# Editing a nanobody against a Campylobacter aminotransferase

The starting design is a 121-residue nanobody (VHH) modelled against a DegT/DnrJ/EryC1/StrS family aminotransferase from Campylobacter sp. RM10537, possibly just one domain of it.

Target sequence: MNPYVEKRLNQLDYICKKRQENMQIYQKFLQHKFILHPEPNLKSIAWRYTFRYLGDREKLLERLRKVGIDCSSWYLPSHLIFEGKNQKNSEILSKELINLWCDEKMSKEQIKDNINIILSLL

Starting design: QVQLVESGGGLVQAGGSLRLSCAASGYTPNILRMGWFRQAPGKEREGVAAMINRVNTALYADSVKGRFTISRDKGKNTVYLQMDSLKPEDTATYYCAAREINEEFRVRDHWGQGTQVTVSS

Co-folded model of the target and the binder:
């Protein structure tokens, strides 16, 4: 095996594991009656953690941005995240999704601090 | 256990000012936010202003932005609500509230007994 290819494969494996660990912290500790977490999905290795919010999503996004939490509401095909396949589910999810930054460079302390801040807004 | 004591309510004419205080006894570093809610008779309790401790940031309801200012003392155990340009619609019982979190990320809300604010025409 080419040494350069092996080094890059090891780096990708580390990134994937770190991102999954960080997502698990959000899934475990960001608990609220209006927050629905996605099913654990080993195929989801993006740099964002996505959850559904059943309250006033636009108000929460405004508050998150004001306190400096990197968030968005851009729409992903919902069947890739929540395994919903029909148009009605996609329309509901487009109104409820919140994305948080969650890459491999974030420490567990940073994610827990964000959770504390988010819970203070709810 | 955190206990909250409000003061500073009263009767004031429209356009006037009041300053509410909320003193927390038993304050701990695990208090995530302190703030103010209000409830008028026959209406739902609504958030008015909050100080988010981790980021030292104030949040306000749209109906009070520009008129009310939340602040806290150096020790972080007392918050104040400066209410300027008061309107009859601001008439309500004002409650101090604090949100505490434990090491398992479970939240607990603490409430004061409330102080009446009445704004006459």
């Amino acid at each position: 095996m080419n040494p350069y290819v092996e080094k890059r494969l090891n780096q990708l494996d580390y990134i994937c594991k770190k991102r999954q660990e960080n997502m698990q912290i959000y899934q475990k500790f960001l608990q609220h009656k209006f927050i629905l977490h996605p099913e654990p999905n080993l195929k989801s290795i993006a740099w964002r953690y996505t959850f559904r919010y059943l309250g006033d999503r636009e108000k929460l996004l405004e508050r998150l941005r004001k306190v400096g939490i990197d968030c968005s509401s851009w729409y992903l095909p919902s069947h890739l995240i929540f395994e919903g396949k029909n148009q009605k589910n996609s329309e509901i999810l487009s109104k409820e999704l919140i994305n948080l930054w969650c890459d491999e460079k974030m420490s567990k302390e940073q994610i827990k601090d964000n959770i504390n801040i988010i819970l203070s807004l709810l | 256990q955190v206990q909250l004591v409000e003061s500073g309510g009263g009767l004031v004419q429209a356009g006037g000012s009041l300053r509410l205080s909320c003193a927390a006894s038993g304050y701990t570093p695990n208090i995530l936010r302190m703030g103010w809610f209000r409830q008028a008779p026959g209406k739902e309790r609504e958030g008015v202003a909050a100080m988010i401790n981790r980021v030292n940031t104030a949040l306000y309801a749209d109906s009070v932005k520009g008129r009310f200012t939340i602040s806290r003392d150096k020790g972080k155990n007392t918050v104040y609500l400066q209410m300027d340009s008061l309107k009859p619609e601001d008439t309500a019982t004002y409650y101090c509230a604090a949100r505490e979190i434990n090491e398992e990320f479970r939240v607990r809300d603490h409430w004061g007994q409330g102080t009446q604010v009445t704004v006459s025409s």

Every structure and binding outcome here is computed, not measured. Residues are numbered sequentially along each chain, with no antibody numbering scheme.

The nanobody lies across two target helices. Along the C-terminal one, CDR1 meets the target's Asn116, Leu119 and Ser120, while CDR3 reaches from Lys112 to the chain's end at Leu122 and also touches nearby Phe29. CDR2 spans this helix and a second that carries Arg63, Lys66 and Val67. The binder's framework residues Asp62 and Lys65 form salt bridges with the target's Lys59 and Glu62.

## CDR2 and CDR3 along the C-terminal helix

Round 1. What does R54D, in CDR2, do to predicted affinity for the target?

Result: It lowers it sharply. The binder's Arg54 forms a salt bridge with the target's Asp113 and rests against Ile117. With aspartate, no reliable bound arrangement emerges. A likely reason is that a short, negative side chain both breaks the bridge and repels Asp113.

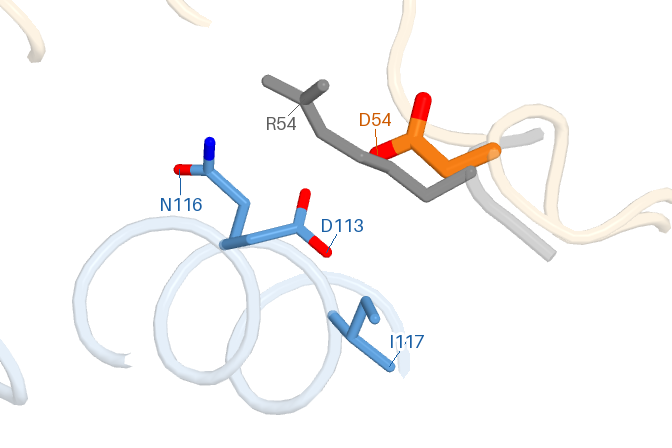
R54D laid onto the earlier design's pose near the target's Asp113, Asn116 and Ile117, with the old side chain gray, the new one orange and target residues blue. In every panel, a dashed line is a polar contact in that particular model; a bond that most other predictions lack is treated as absent in the text.

Round 2. In predicted binding, is E104V, in CDR3, an improvement or a regression?

Result: Neither; it is on par with the best design so far, which stays. Glutamate and valine both only graze the target's Phe29, so the charge here seems to matter little. The binder's Leu32 loses contact with the target's Leu119 at no evident cost.

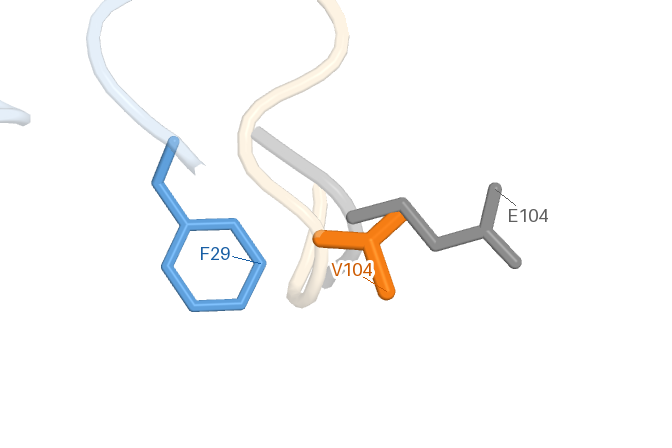
E104V beside the target's Phe29.

Round 3. Is R99T, in CDR3, predicted to help, hurt or be neutral?

Result: It hurts badly. The binder's Arg99 donates hydrogen bonds to the backbone of the target's Leu119 and Leu122, and the threonine variant has no dependable placement. Helix ends expose carbonyl oxygens that suit a long, positive donor, and threonine is probably too short to reach them.

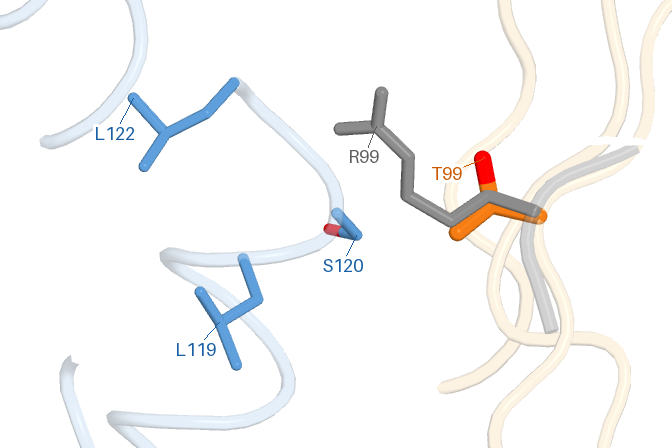
R99T laid onto the earlier design's pose near the target's Leu119, Ser120 and Leu122.

Round 4. Say we put F105A into CDR3. Gain, loss or no real change in predicted binding?

Result: A large loss. The binder's Phe105 nestles among the target's Phe29, Lys112, Ile115, Asn116 and Leu119. With alanine the complex cannot be placed with confidence, presumably because a methyl group leaves this largely hydrophobic patch uncovered.

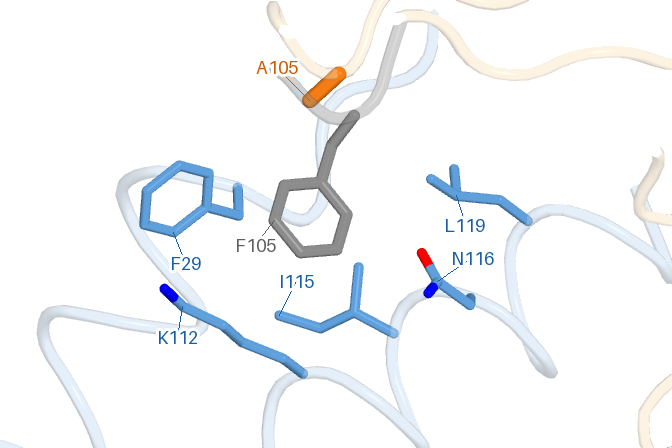
F105A with the target's Phe29, Lys112, Ile115, Asn116 and Leu119.

Round 5. What does F105L do to predicted affinity?

Result: It lowers it greatly, again leaving no trustworthy bound model. Leucine is hydrophobic but smaller than phenylalanine and lacks its flat ring. In this design it may cover too little of the patch between the target's Phe29 and Leu119.

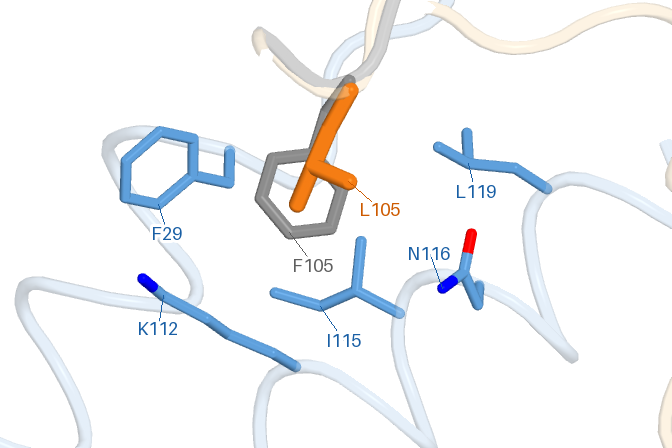
F105L with the target's Phe29, Lys112, Ile115, Asn116 and Leu119.

Round 6. Is R106Q, in CDR3, a predicted improvement or regression?

Result: An improvement, and it becomes the best design so far. Neither arginine nor glutamine keeps a steady hold on the target here, so the effect appears indirect. The binder's Arg54 now leans on the target's Asn116 and its Ile101 on Leu119, while its Leu32 withdraws from Leu119 and Ser120. The loop may settle differently without the charge, but the contacts do not establish a cause.

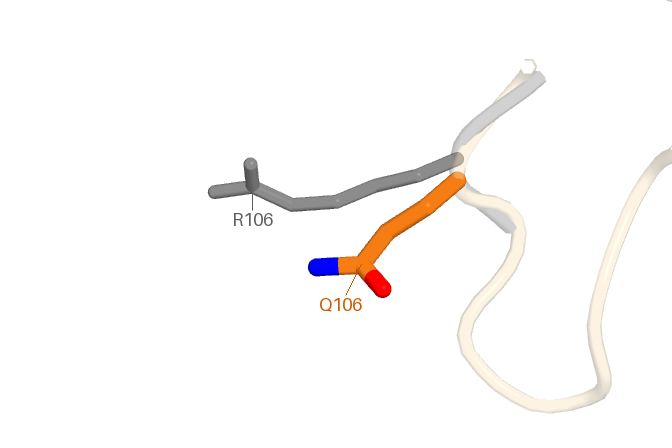
R106Q, with no target residue close enough to be drawn.

Round 7. With Gln106 carried forward, does R99G help, hurt or leave predicted binding alone?

Result: It hurts. Glycine has no side chain to replace the hydrogen bonds to the target's Leu119 and Leu122. The binder's Arg33 picks up a bond to the Leu119 backbone and its Leu32 shifts from Asn116 to Ser120, but its Ile101 leaves Leu119. The rearrangement apparently cannot make up for the missing arginine.

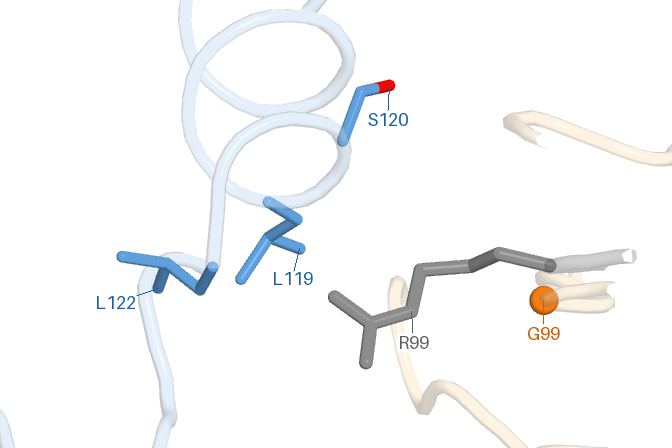
R99G near the target's Leu119, Ser120 and Leu122.

## CDR1 and CDR3 around the target's Asn116

Round 8. Say we introduce L32N in CDR1. Predicted gain, loss or no real change?

Result: A gain, so R106Q/L32N is now the best design so far. The binder's Leu32 sits against the target's Asn116, whereas Asn32 only brushes Asn116 and Ser120. Meanwhile the binder's Arg54 gains a hydrogen bond to Asn116. Taking a greasy side chain away from this polar residue plausibly frees it for a better partner.

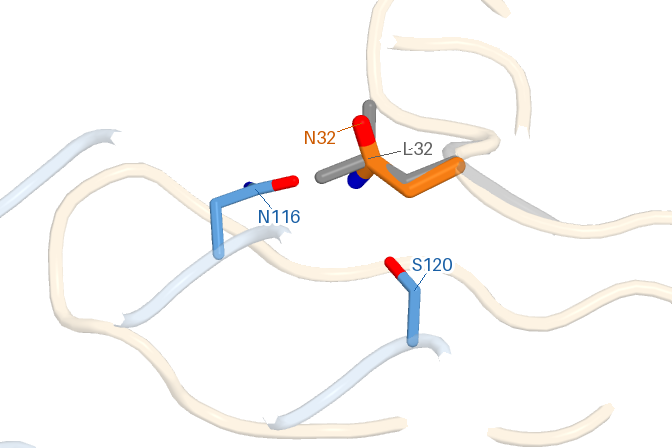
L32N beside the target's Asn116 and Ser120.

Round 9. What does F105L do to predicted affinity in the R106Q/L32N design?

Result: It leaves it about unchanged, and Phe105 stays. Leucine keeps the contacts with the target's Phe29, Lys112, Ile115 and Asn116, giving up Leu119. The same edit was very costly in round 5. Perhaps the added support around Asn116 and Leu119 now makes a smaller hydrophobic side chain sufficient.

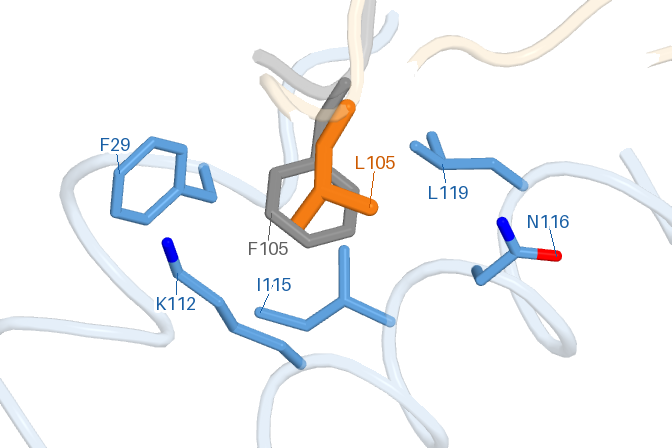
F105L among the target's Phe29, Lys112, Ile115, Asn116 and Leu119.

Round 10. In modelled binding, is I101M, in CDR3, an improvement or a regression?

Result: A regression. The binder's Ile101 lies against the target's Asn116, Leu119 and Ser120, and methionine keeps only the first two. The binder's Val107 also loses Leu119, although its Arg54 adds contact with Asp113. A compact, branched side chain may fit this helix face better than a long, flexible one.

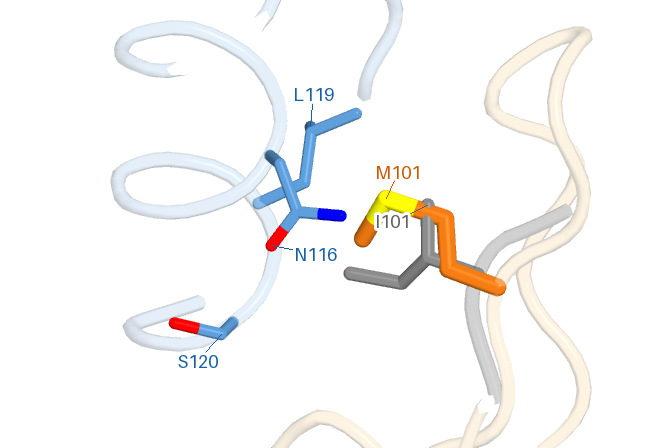
I101M against the target's Asn116, Leu119 and Ser120.

## CDR2 between the two helices

Round 11. Is I52P, in CDR2, expected to help binding, hurt it or be neutral?

Result: It hurts. The binder's Ile52 covers the target's Ser120 and Leu121, while proline reaches only Ser120. The binder's Ala58 loses a backbone hydrogen bond to the target's Lys66, its Leu59 moves off Lys66 and onto Leu121, and its Arg99 loses the bond to Leu119. Asn32 of the binder gains a bond to the Asn116 backbone and contact with Ser120, apparently too little to compensate. Proline's rigid ring may distort CDR2.

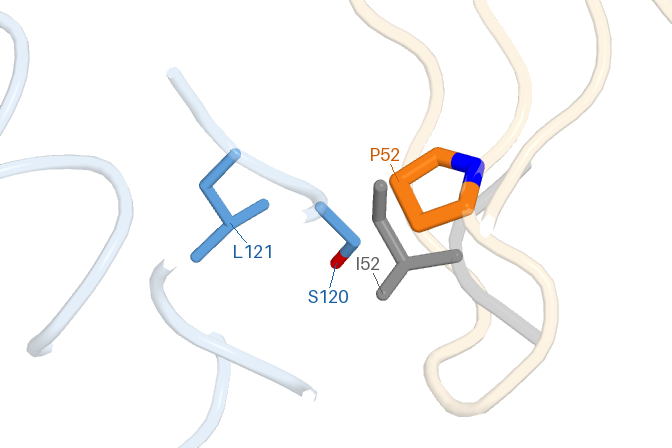
I52P beside the target's Ser120 and Leu121.

Round 12. Say we try I52L. Gain, loss or no real change in predicted binding?

Result: No real change, and Ile52 stays. Leucine covers the target's Ser120 and Leu121 just as isoleucine does. Together with the proline result, this suggests that hydrophobic reach and an unconstrained backbone matter more here than exact branching.

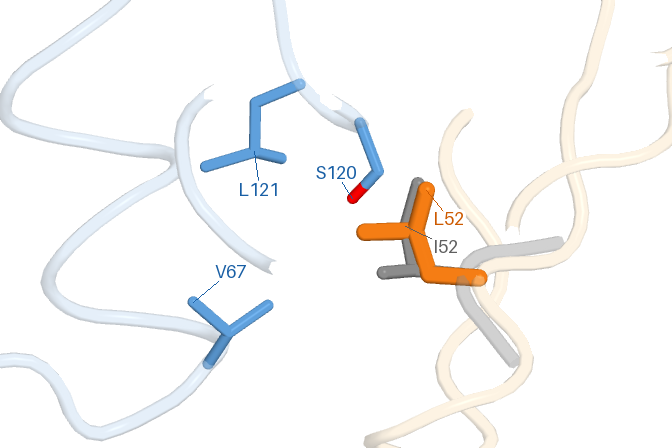
I52L near the target's Val67, Ser120 and Leu121.

Round 13. What does V55L, in CDR2, do to computed affinity?

Result: It lowers it. Both side chains touch the target's Val67 and Ile117, but with leucine the binder's Thr57 loses Lys66 and Val67, and its Arg33 no longer rests against Ser120. The extra carbon probably props the loop away from the target, costing its neighbours their contacts.

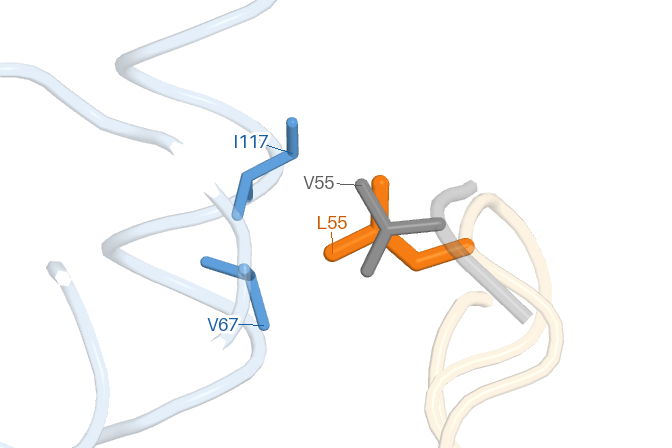
V55L against the target's Val67 and Ile117.

## The target's C-terminus and Phe29

Round 14. Is R99Y a predicted improvement or regression against the best design so far?

Result: A regression. Tyrosine makes only glancing contact with the target's Leu119, Ser120 and Leu122, without arginine's backbone hydrogen bonds. The binder's Arg33 also comes close to the target's like-charged Arg63, and its Leu59 loses Lys66. Bulk and a hydroxyl seem a poor substitute for a charged donor at the helix end.

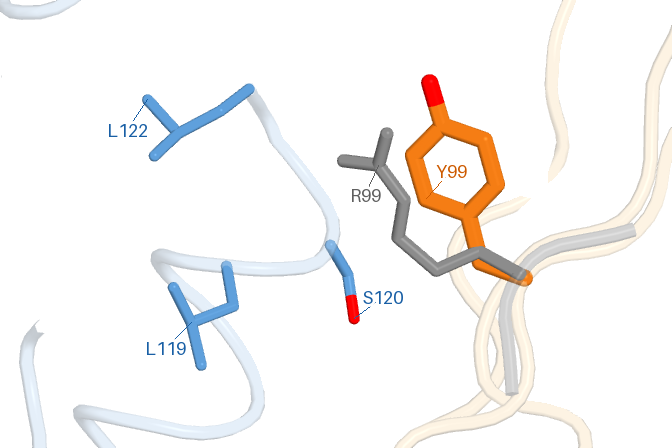
R99Y near the target's Leu119, Ser120 and Leu122.

Round 15. Does R33L, in CDR1, help, hurt or leave predicted binding alone?

Result: It hurts. Leucine still touches the target's Ser120 but cannot make arginine's hydrogen bond to its backbone. The binder's Ile52 loses Ser120 as its Arg99 moves against it, and its Ala58 loses the bond to Lys66. The target's Glu62 gains a salt bridge with the binder's Lys65 but also lies near the binder's negative Asp62. The lost Ser120 bond likely helps hold the whole interface in register.

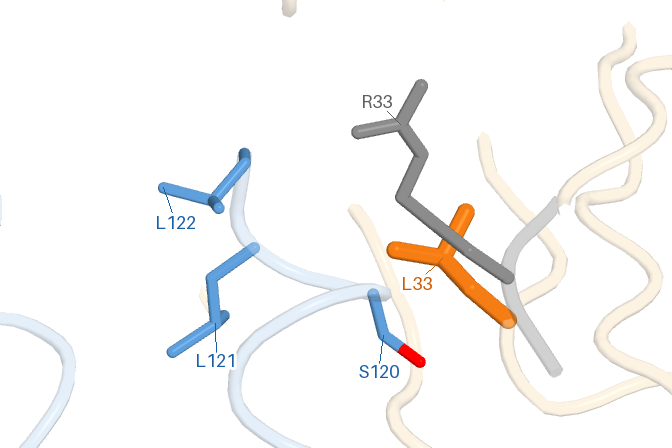
R33L near the target's Ser120, Leu121 and Leu122.

Round 16. Say we put R99G into the R106Q/L32N design. Predicted gain, loss or no real change?

Result: A large loss. The hydrogen bonds to the target's Leu119 and Leu122 vanish, and the binder's Leu59 slips off Lys66. Unlike in round 7, the binder's Arg33 gains no substitute bond to Leu119, which may explain the steeper drop.

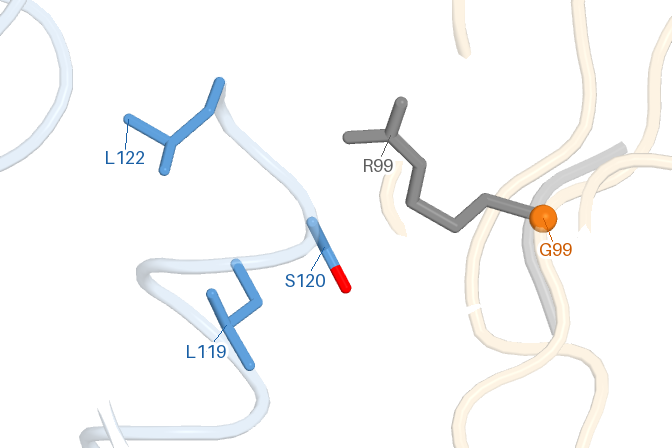
R99G with the target's Leu119, Ser120 and Leu122.

Round 17. What does E104G do to predicted affinity?

Result: It leaves it essentially unchanged, and Glu104 stays. Glycine, like glutamate, has only marginal contact with the target's Phe29. As with valine, this suggests that the side chain here contributes little.

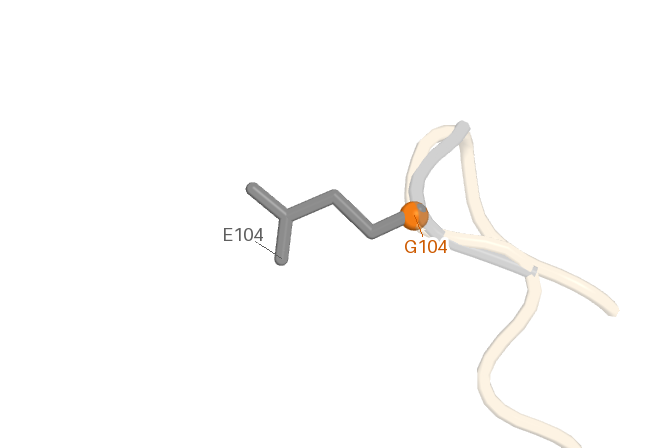
E104G, with no target residue close enough to be drawn.

## What this target wants from a binder

The best design overall is R106Q/L32N. It is predicted to bind far better than the starting design, though its modelled interface is only moderately confident.

Final design: QVQLVESGGGLVQAGGSLRLSCAASGYTPNINRMGWFRQAPGKEREGVAAMINRVNTALYADSVKGRFTISRDKGKNTVYLQMDSLKPEDTATYYCAAREINEEFQVRDHWGQGTQVTVSS

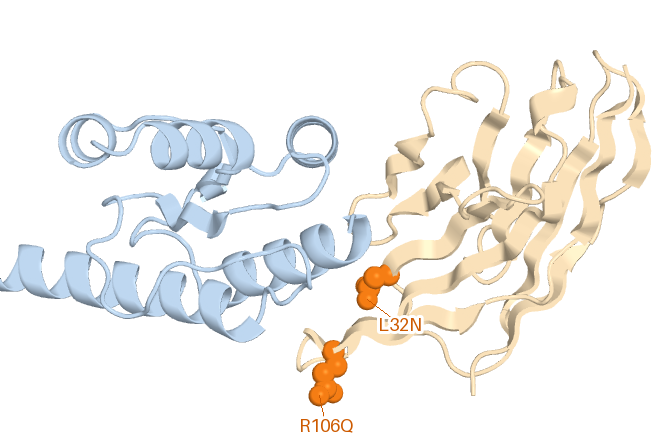
The whole final complex, with the target pale blue, the binder pale orange and the side chains that differ from the start as orange spheres.

The predictions favor three arginines along the target's C-terminal helix. The binder's Arg99 bonds to the backbone of Leu119 and Leu122, Arg33 to the backbone of Ser120, and Arg54 to Asp113 and Asn116. Every replacement tried at these positions weakens predicted binding.

They also favor hydrophobic side chains of fitting size. Binder position 105 needs a large one for the patch around the target's Phe29 and Ile115, with phenylalanine the safer choice and leucine tolerated only in the improved design. Isoleucine suits position 101, isoleucine or leucine suits 52, and valine suits 55, where it lets neighbouring Thr57 stay against the second helix.

At the margins, the predictions prefer polar asparagine to leucine at binder position 32 and neutral glutamine to arginine at 106, while 104 accepts both substitutes tried. They argue against a negative charge facing the target's Asp113, alanine at 105, methionine at 101, proline at 52 and extra bulk at 55.